The binder covers a surface of β-strands and adjoining loops on an ImmA/IrrE family metallo-endopeptidase from Bacillaceae, and also reaches a small helical patch.

Target sequence: MHTTFLEDYVSTLYQNIGIFTPEDINIKIIARRFNILLTFSEIDSFMTNIGPVTCINIDSRLNEIEQREAFFHELCHSLRHVGNQMKLPKSFLDYQEWDAQRFTLYASMPYHMVKTRQWDNPSALQRVFKVPYHLCEKRFNQLANRYHNLSIG

Starting minibinder, 89 residues: RRRRHFRDFLGRLSRRRRNRRGRERDRDPRDDLRRQYRAFLEVYNQILEQLPDIPGGISPKGYKKFEKELKKFFDEVEERVERDLEKLR

The two are predicted to dock like this:
Amino acid sequence: MHTTFLEDYVSTLYQNIGIFTPEDINIKIIARRFNILLTFSEIDSFMTNIGPVTCINIDSRLNEIEQREAFFHELCHSLRHVGNQMKLPKSFLDYQEWDAQRFTLYASMPYHMVKTRQWDNPSALQRVFKVPYHLCEKRFNQLANRYHNLSIG
Amino acid sequence: RRRRHFRDFLGRLSRRRRNRRGRERDRDPRDDLRRQYRAFLEVYNQILEQLPDIPGGISPKGYKKFEKELKKFFDEVEERVERDLEKLR
């Protein structure tokens, strides 16, 4: 069973900071482990650096499941993306957002946790990992395809 | 390096205000900008509440730089909001 490079990166990253089980995936705890100031306010979610400190704001108008998705999205930017989005070429910005979407999939449902059982359906993933159904559907299909077909990702 | 924070946030504000469309009723752009600014000030307040507990053992120099950059960042947001409100008059 082959995993992607990003998938392994996230799994390693989590285990290095003590995130071993689905119950460990707490955005406030994760932010603290990365020395990220976490705030909640009625404005779009964003990530910013203020001097040597990284700050992530989560849109408090989102429900808890959506807030978890938003956190992983911004976390990706904080860990993997540098530069001012307003100065970057559109193609590079598109890559960063594509990377953040893939990162979110793996950060919400990490390989070292999903590999411990065979999942019956996307809803089973959602009950355990508590992120939006569309992510669970993508992850479920990805895992099912690996079991069934080794050459197509 | 520090200018990245300012532009990332302000860019999102500008884009949202200019390109807002949809089934929502036509809102007063000034009221929407004021609401967003108040929500941003709440971010500032939450950061201030966390200052004593900043994790990671930031050096005295790092802490001083953080405070300076934080003030600069919010001053620039305030100036930008003030200018945008005047243009929407």
């Amino acid at each position: 069973m082959h995993t992607t490079f990003l998938e392994d990166y996230v799994s390693t990253l989590y285990q290095n900071i003590g995130i071993f089980t689905p119950e460990d995936i707490n955005i406030k705890i994760i932010a603290r482990r990365f020395n990220i100031l976490l705030t909640f306010s009625e404005i779009d979610s964003f990530m910013t650096n203020i001097g040597p400190v990284t700050c992530i704001n989560i849109d408090s108008r989102l429900n808890e499941i959506e807030q978890r998705e938003a956190f992983f999205h911004e976390l990706c930017h904080s860990l993997r993306h540098v530069g001012n989005q307003m100065k970057l070429p559109k193609s590079f910005l598109d890559y960063q957002e594509w990377d953040a979407q893939r990162f979110t999939l793996y950060a919400s449902m990490p390989y070292h946790m999903v590999k411990t059982r065979q999942w019956d359906n996307p809803s089973a993933l959602q009950r355990v990992f508590k992120v939006p159904y569309h992510l669970c559907e993508k992850r479920f299909n990805q895992l099912a395809n690996r079991y069934h077909n080794l050459s197509i990702g | 390096r520090r200018r990245r924070h300012f532009r990332d946030f302000l860019g999102r504000l500008s884009r949202r205000r200019r390109n807002r469309r949809g089934r929502e009723r036509d809102r007063d752009p000034r009221d929407d900008l004021r609401r967003q600014y108040r929500a941003f000030l709440e971010v500032y307040n939450q950061i201030l509440e966390q200052l004593p507990d900043i994790p990671g053992g930031i050096s005295p120099k790092g802490y001083k730089k953080f405070e300076k950059e934080l003030k600069k960042f919010f001053d620039e947001v305030e100036e930008r909001v003030e200018r945008d409100l005047e243009k929407l008059r």

Binder helix 2 lies along the target strand from Leu37 to Ser41, helix 3 covers target Ile50 and Val53, and helix 1 meets target Ile43, Phe46 and Met86. All structures and binding outcomes here are computed predictions, untested by experiment.

## Candidate 1: Three arginines

With R2K, R16Y and R35F, the model predicts impaired binding relative to the start. Binder position 2 makes no lasting contact either way. Tyr16 gives up a salt bridge to target Asp44, while Phe35 rests against target Glu42 without arginine's hydrogen bond to its backbone. These polar losses plausibly outweigh relief from repulsion by target Arg61. The starting design remains the current lead.

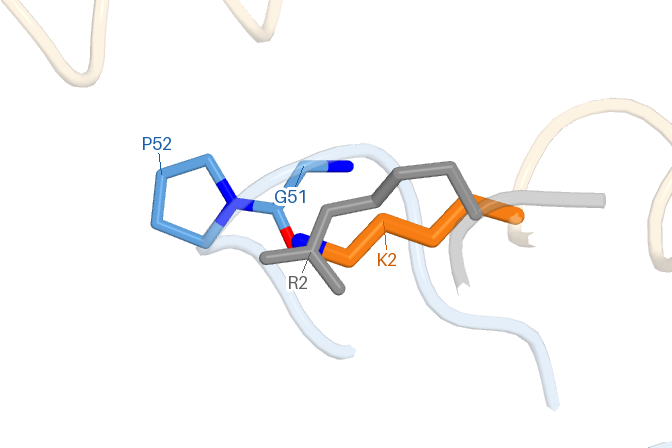
R2K is shown with target Gly51 and Pro52, the old side chain in gray, the new in orange and target residues in blue. Dashes in these pictures mark polar contacts in a single prediction; the text follows the consensus of the predictions, so the two can differ.

## Candidate 2: Valine and proline

For V43I and P55L, the predicted outcome is a gain of affinity. In helix 2, Val43 touches target Thr39 and Asn57; isoleucine, one carbon larger, keeps both and adds target Ser41 and Phe46. Leu55 loses proline's contact with target Asn35. Fuller packing at position 43 is the likelier cause, although neither change is tested alone. Both carry forward into the current lead.

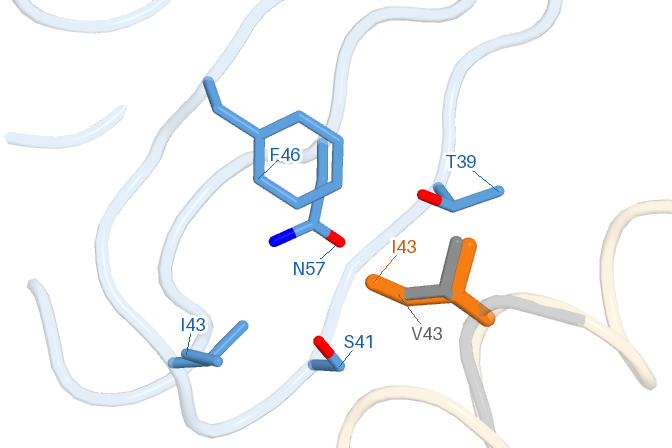
V43I is shown with target Thr39, Ser41, Phe46 and Asn57.

## Candidate 3: Positions 8 and 39

Against the current lead, the D8N and A39V variant is predicted to bind worse. Binder Asn8 only grazes target Met86. In helix 2, Ala39 fits against target Glu42 and Ile43, whereas valine keeps only the latter and the binder shifts. The site may be too tight for a branched side chain.

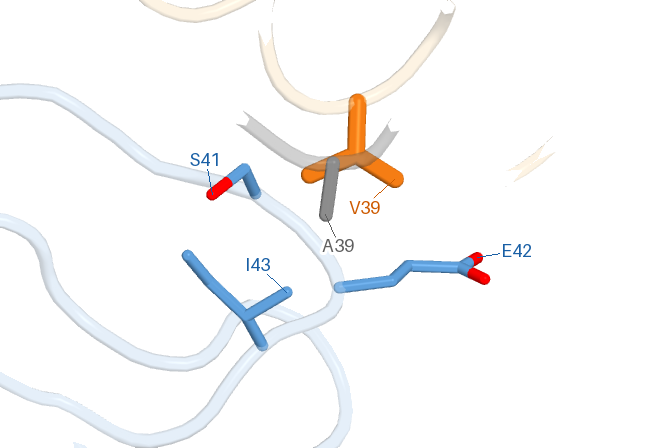
A39V is shown with target Ser41, Glu42 and Ile43.

## Candidate 4: Positions 6 and 16

Modelling F6M and R16K gives essentially unaltered binding. Binder position 6 stays off the target. Arg16, in a loop, has no persistent contact in the current lead; lysine forms a salt bridge to target Asp44 but also approaches target Arg61. Attraction and repulsion may cancel, and neither change is kept.

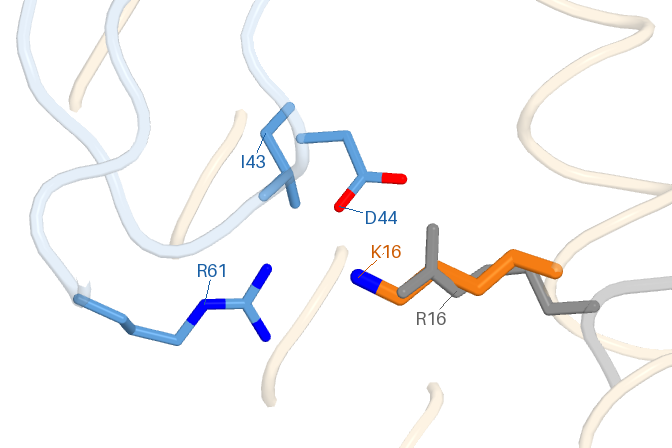
R16K is shown with target Ile43, Asp44 and Arg61, the old binder superimposed on the new pose.

## Candidate 5: Two leucines and a lysine

For R2L, I43L and E69K, the prediction is a large loss of affinity. Binder Leu2 merely brushes target Thr48. Leu43 retains target Thr39 but loses Ser41, Phe46 and Asn57, suggesting that shape matters here as well as hydrophobicity. In helix 3, Lys69 leaves target Ile50 and Gly51, and the binder moves. Either loss could be responsible.

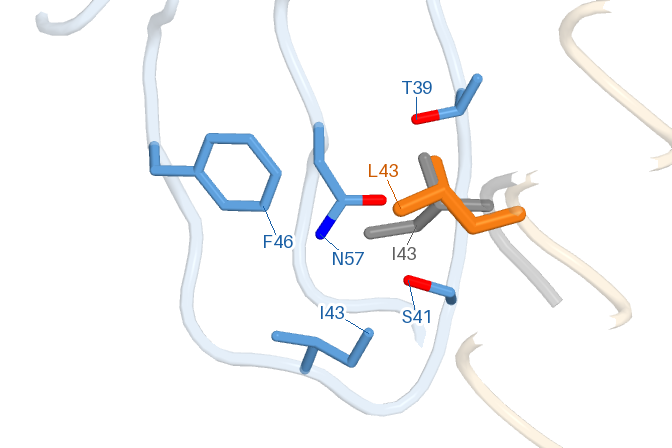
I43L is shown with target Thr39, Ser41, Phe46 and Asn57.

## Candidate 6: Positions 50 and 65

The Q50M and K65R variant is judged about equivalent in computed binding. In helix 2, Met50 still covers target Leu37 but cannot make glutamine's hydrogen bond to the backbone of target Leu38. In helix 3, Arg65 keeps target Pro52 and loses Gly51. These losses appear tolerable, but the current lead stands.

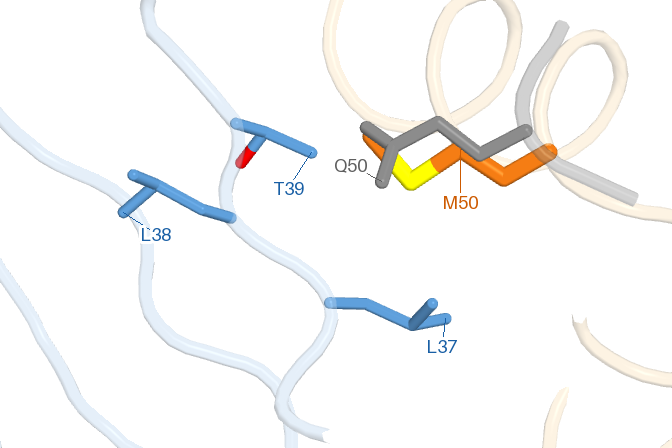
Q50M is shown with target Leu37, Leu38 and Thr39.

## Candidate 7: Histidine and phenylalanine

With H5E and F66M, modelled binding is impaired. Binder position 5 has no stable partner before or after. The Phe66 ring in helix 3 spans target Leu37, Ile50 and Val53; methionine loses Leu37, and the binder settles differently. A broad ring probably fills this hydrophobic patch better than a flexible chain.

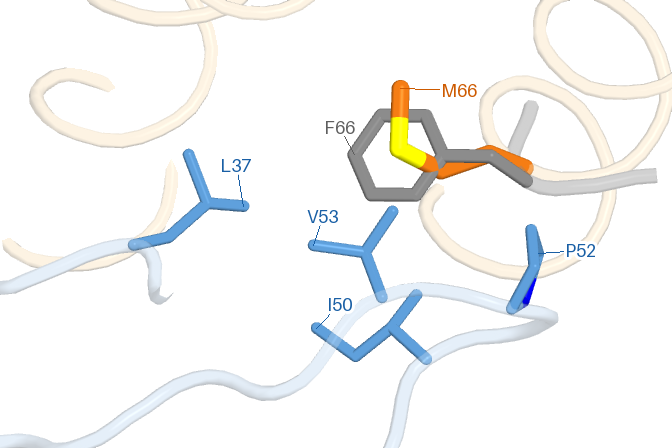
F66M is shown with target Leu37, Ile50, Pro52 and Val53.

## Candidate 8: Aspartate and glutamine

D8R and Q46A bring a predicted loss of affinity. Binder position 8 remains out of steady contact. In helix 2, Gln46 lies against target Thr39 and hydrogen-bonds to the backbone of target Phe40. Alanine preserves the packing but has no amide for that bond, a likely source of the loss.

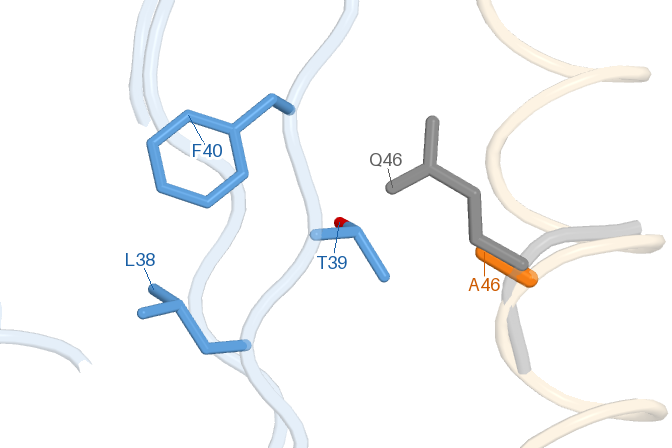
Q46A is shown with target Leu38, Thr39 and Phe40.

## Candidate 9: Positions 46 and 70

The Q46L and L70I variant is predicted to bind far worse than the current lead. The model cannot place it reliably, so no new contacts can explain the result. Leucine cannot reproduce the side-chain hydrogen bond of binder Gln46, and isoleucine might disturb the fit of binder position 70 against target Ile50.

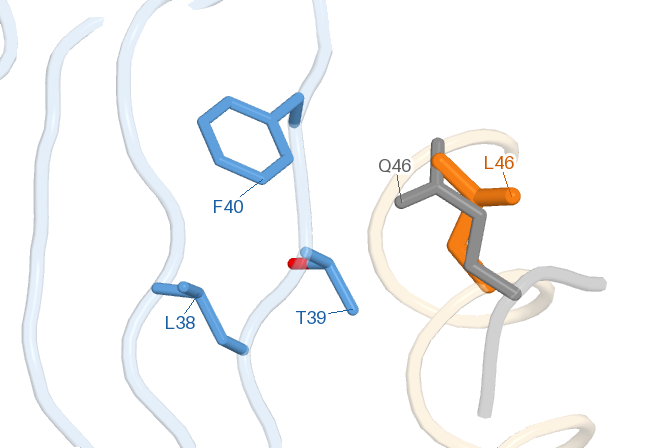
Q46L is shown with target Leu38, Thr39 and Phe40, the variant superimposed on the earlier pose.

## Candidate 10: Histidine and glutamate

For H5N and E42M, the model returns roughly unaltered binding. Binder position 5 again lacks a lasting contact. In helix 2, Met42 only skims target Ser41, where glutamate rests more fully, so this contact seems to contribute little. Neither change is retained.

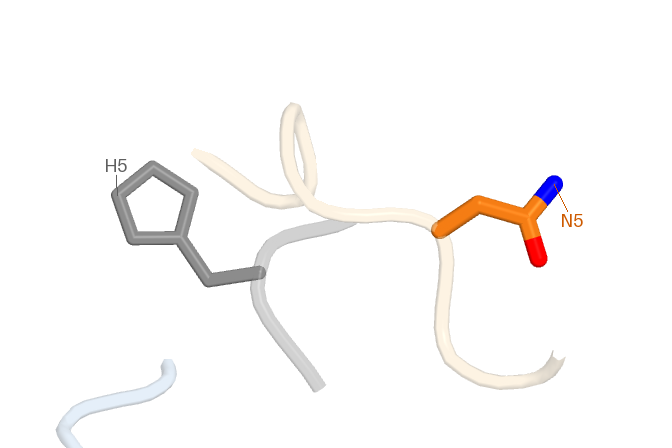
H5N is shown with the old binder superimposed on the new pose and no target residue near enough to draw.

## Candidate 11: Positions 2, 46 and 69

R2I, Q46V and E69Y give a large predicted loss of affinity. Binder Ile2 scarcely reaches target Gly51. Val46 keeps target Thr39 but forfeits the bond to the Phe40 backbone. Tyr69 holds target Ile50 and Gly51 and adds Pro52, while binder Lys65 loses its hold on that loop. Both the missing bond and the rearranged packing may contribute.

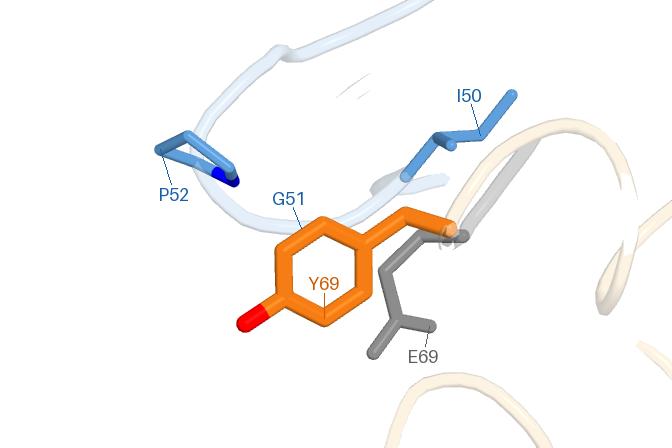
E69Y is shown with target Ile50, Gly51 and Pro52.

## Candidate 12: Along helix 3

The K65W, F66M and F73A variant is judged worse in computed binding. Binder Trp65 keeps lysine's partners, target Gly51 and Pro52. Met66 retains target Val53 but trades Leu37 and Ile50 for Pro52, and Ala73 no longer reaches target Thr48. The binder repositions, plausibly because two phenylalanine rings are gone.

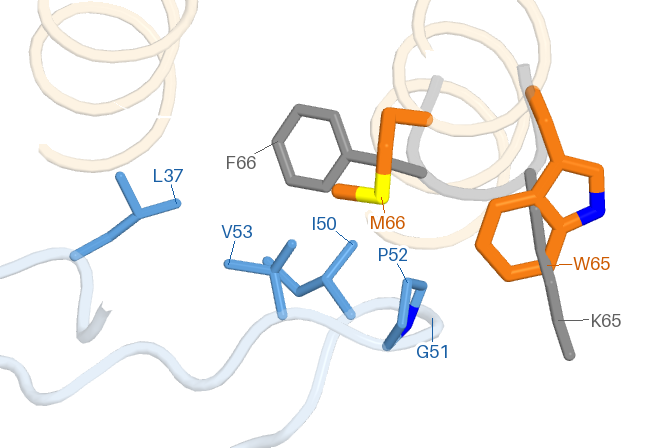
F66M and K65W are shown with target Leu37, Ile50, Gly51, Pro52 and Val53.

## Candidate 13: Glutamine and glutamate

With Q46N and E69H, the model predicts severely impaired binding. Binder Asn46 keeps an amide and touches target Thr39, yet, one carbon shorter, misses the Phe40 backbone. His69 retains target Ile50 and Gly51, although the binder shifts. Reach appears to matter at position 46, but the histidine may share responsibility.

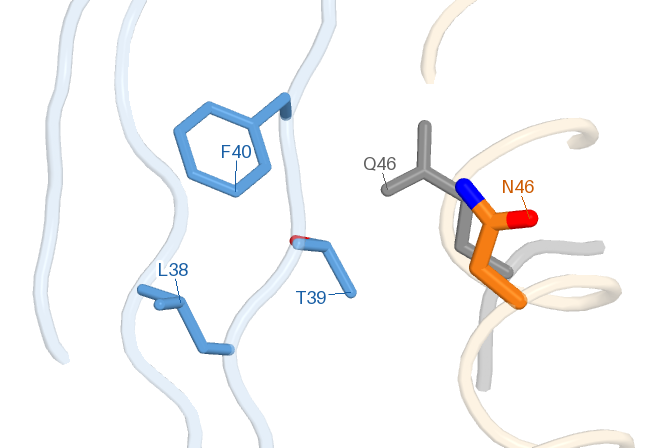
Q46N is shown with target Leu38, Thr39 and Phe40.

## Candidate 14: Two tryptophans

For G11W and K65W, the prediction is no appreciable change in affinity. Trp11 in helix 1 finds no steady partner, and Trp65 covers target Gly51 and Pro52 just as lysine does. Bulk without new contacts seems to add nothing, and the current lead stays.

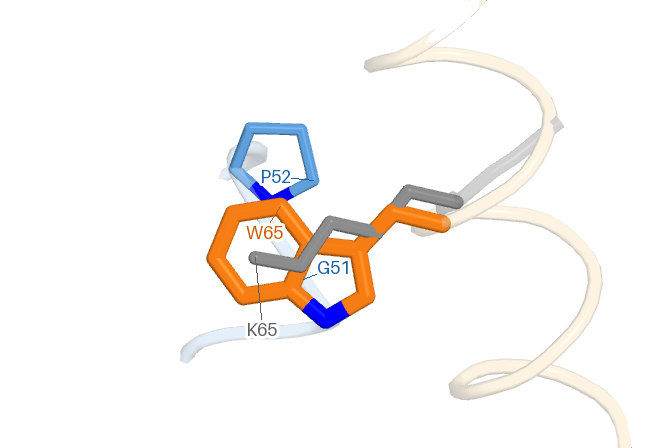
K65W is shown with target Gly51 and Pro52.

## Candidate 15: Along helix 2

The F40L and E42V variant is about equivalent to the current lead in predicted binding. Binder Leu40 keeps target Ile43 but loses Phe46, while Val42 maintains glutamate's contact with target Ser41. Smaller hydrophobic side chains apparently suffice here, though neither is adopted.

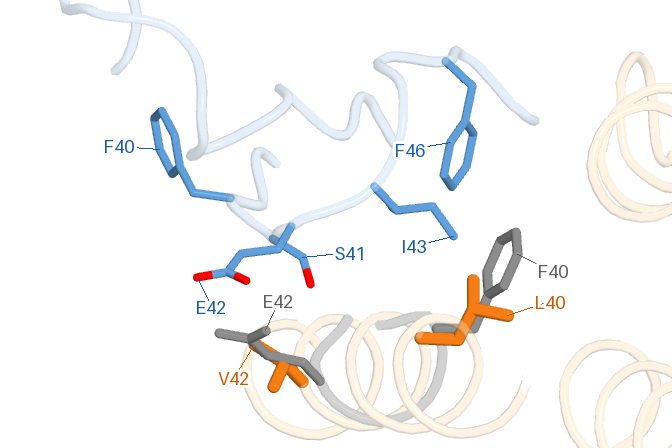
F40L and E42V are shown with target Ser41, Ile43 and Phe46.

## Candidate 16: Positions 8, 57 and 58

With D8N, G57R and I58L, modelled binding improves. None of the replaced residues makes a lasting contact. At the end of helix 2, Arg57 now lies against target Asn35 and hydrogen-bonds to it, and in the following loop Leu58 meets hydrophobic target Val53. Binder Asn8 lightly touches target Gln85 and Met86. Extension of the interface by positions 57 and 58 is a plausible explanation, but no change is isolated. All three carry forward.

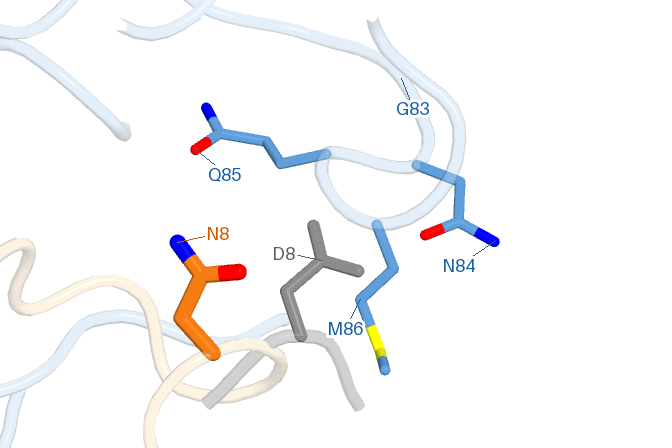
D8N is shown with target Gly83, Asn84, Gln85 and Met86.

## What the target wants

The best design is candidate 16, which combines D8N, V43I, P55L, G57R and I58L. It has a confidently modelled interface and is predicted to bind better than the start.

Final sequence: RRRRHFRNFLGRLSRRRRNRRGRERDRDPRDDLRRQYRAFLEIYNQILEQLPDILGRLSPKGYKKFEKELKKFFDEVEERVERDLEKLR

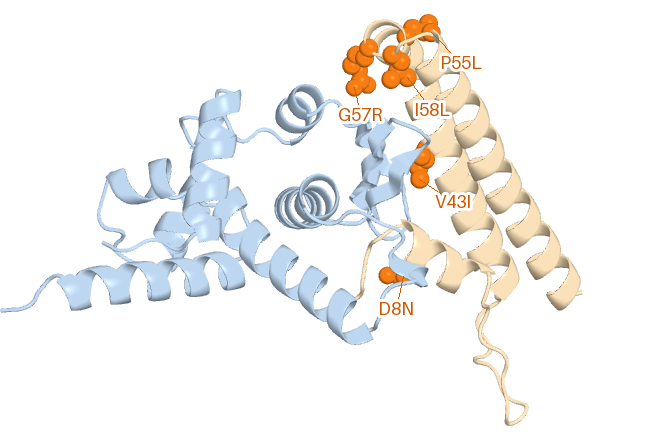
The final complex is shown with the target pale blue, the binder pale orange and side chains that differ from the start as orange spheres.

The predictions favor a close fit between binder helix 2 and the target strand: small alanine at position 39, β-branched isoleucine at 43, and glutamine at 46, long enough to hydrogen-bond to the target Phe40 backbone. On helix 3, they favor phenylalanine at 66 across target Leu37, Ile50 and Val53. Binder arginine at 57 and leucine at 58 appear to extend the interface usefully, while positions 40, 42, 50 and 65 tolerate the replacements tried.

The predictions disfavor valine at binder position 39, leucine at 43, methionine at 66 and every replacement tried for Gln46. They also suggest caution in altering binder Arg35, Glu69, Leu70 or Phe73. Because every candidate combines changes, each of these preferences remains an inference.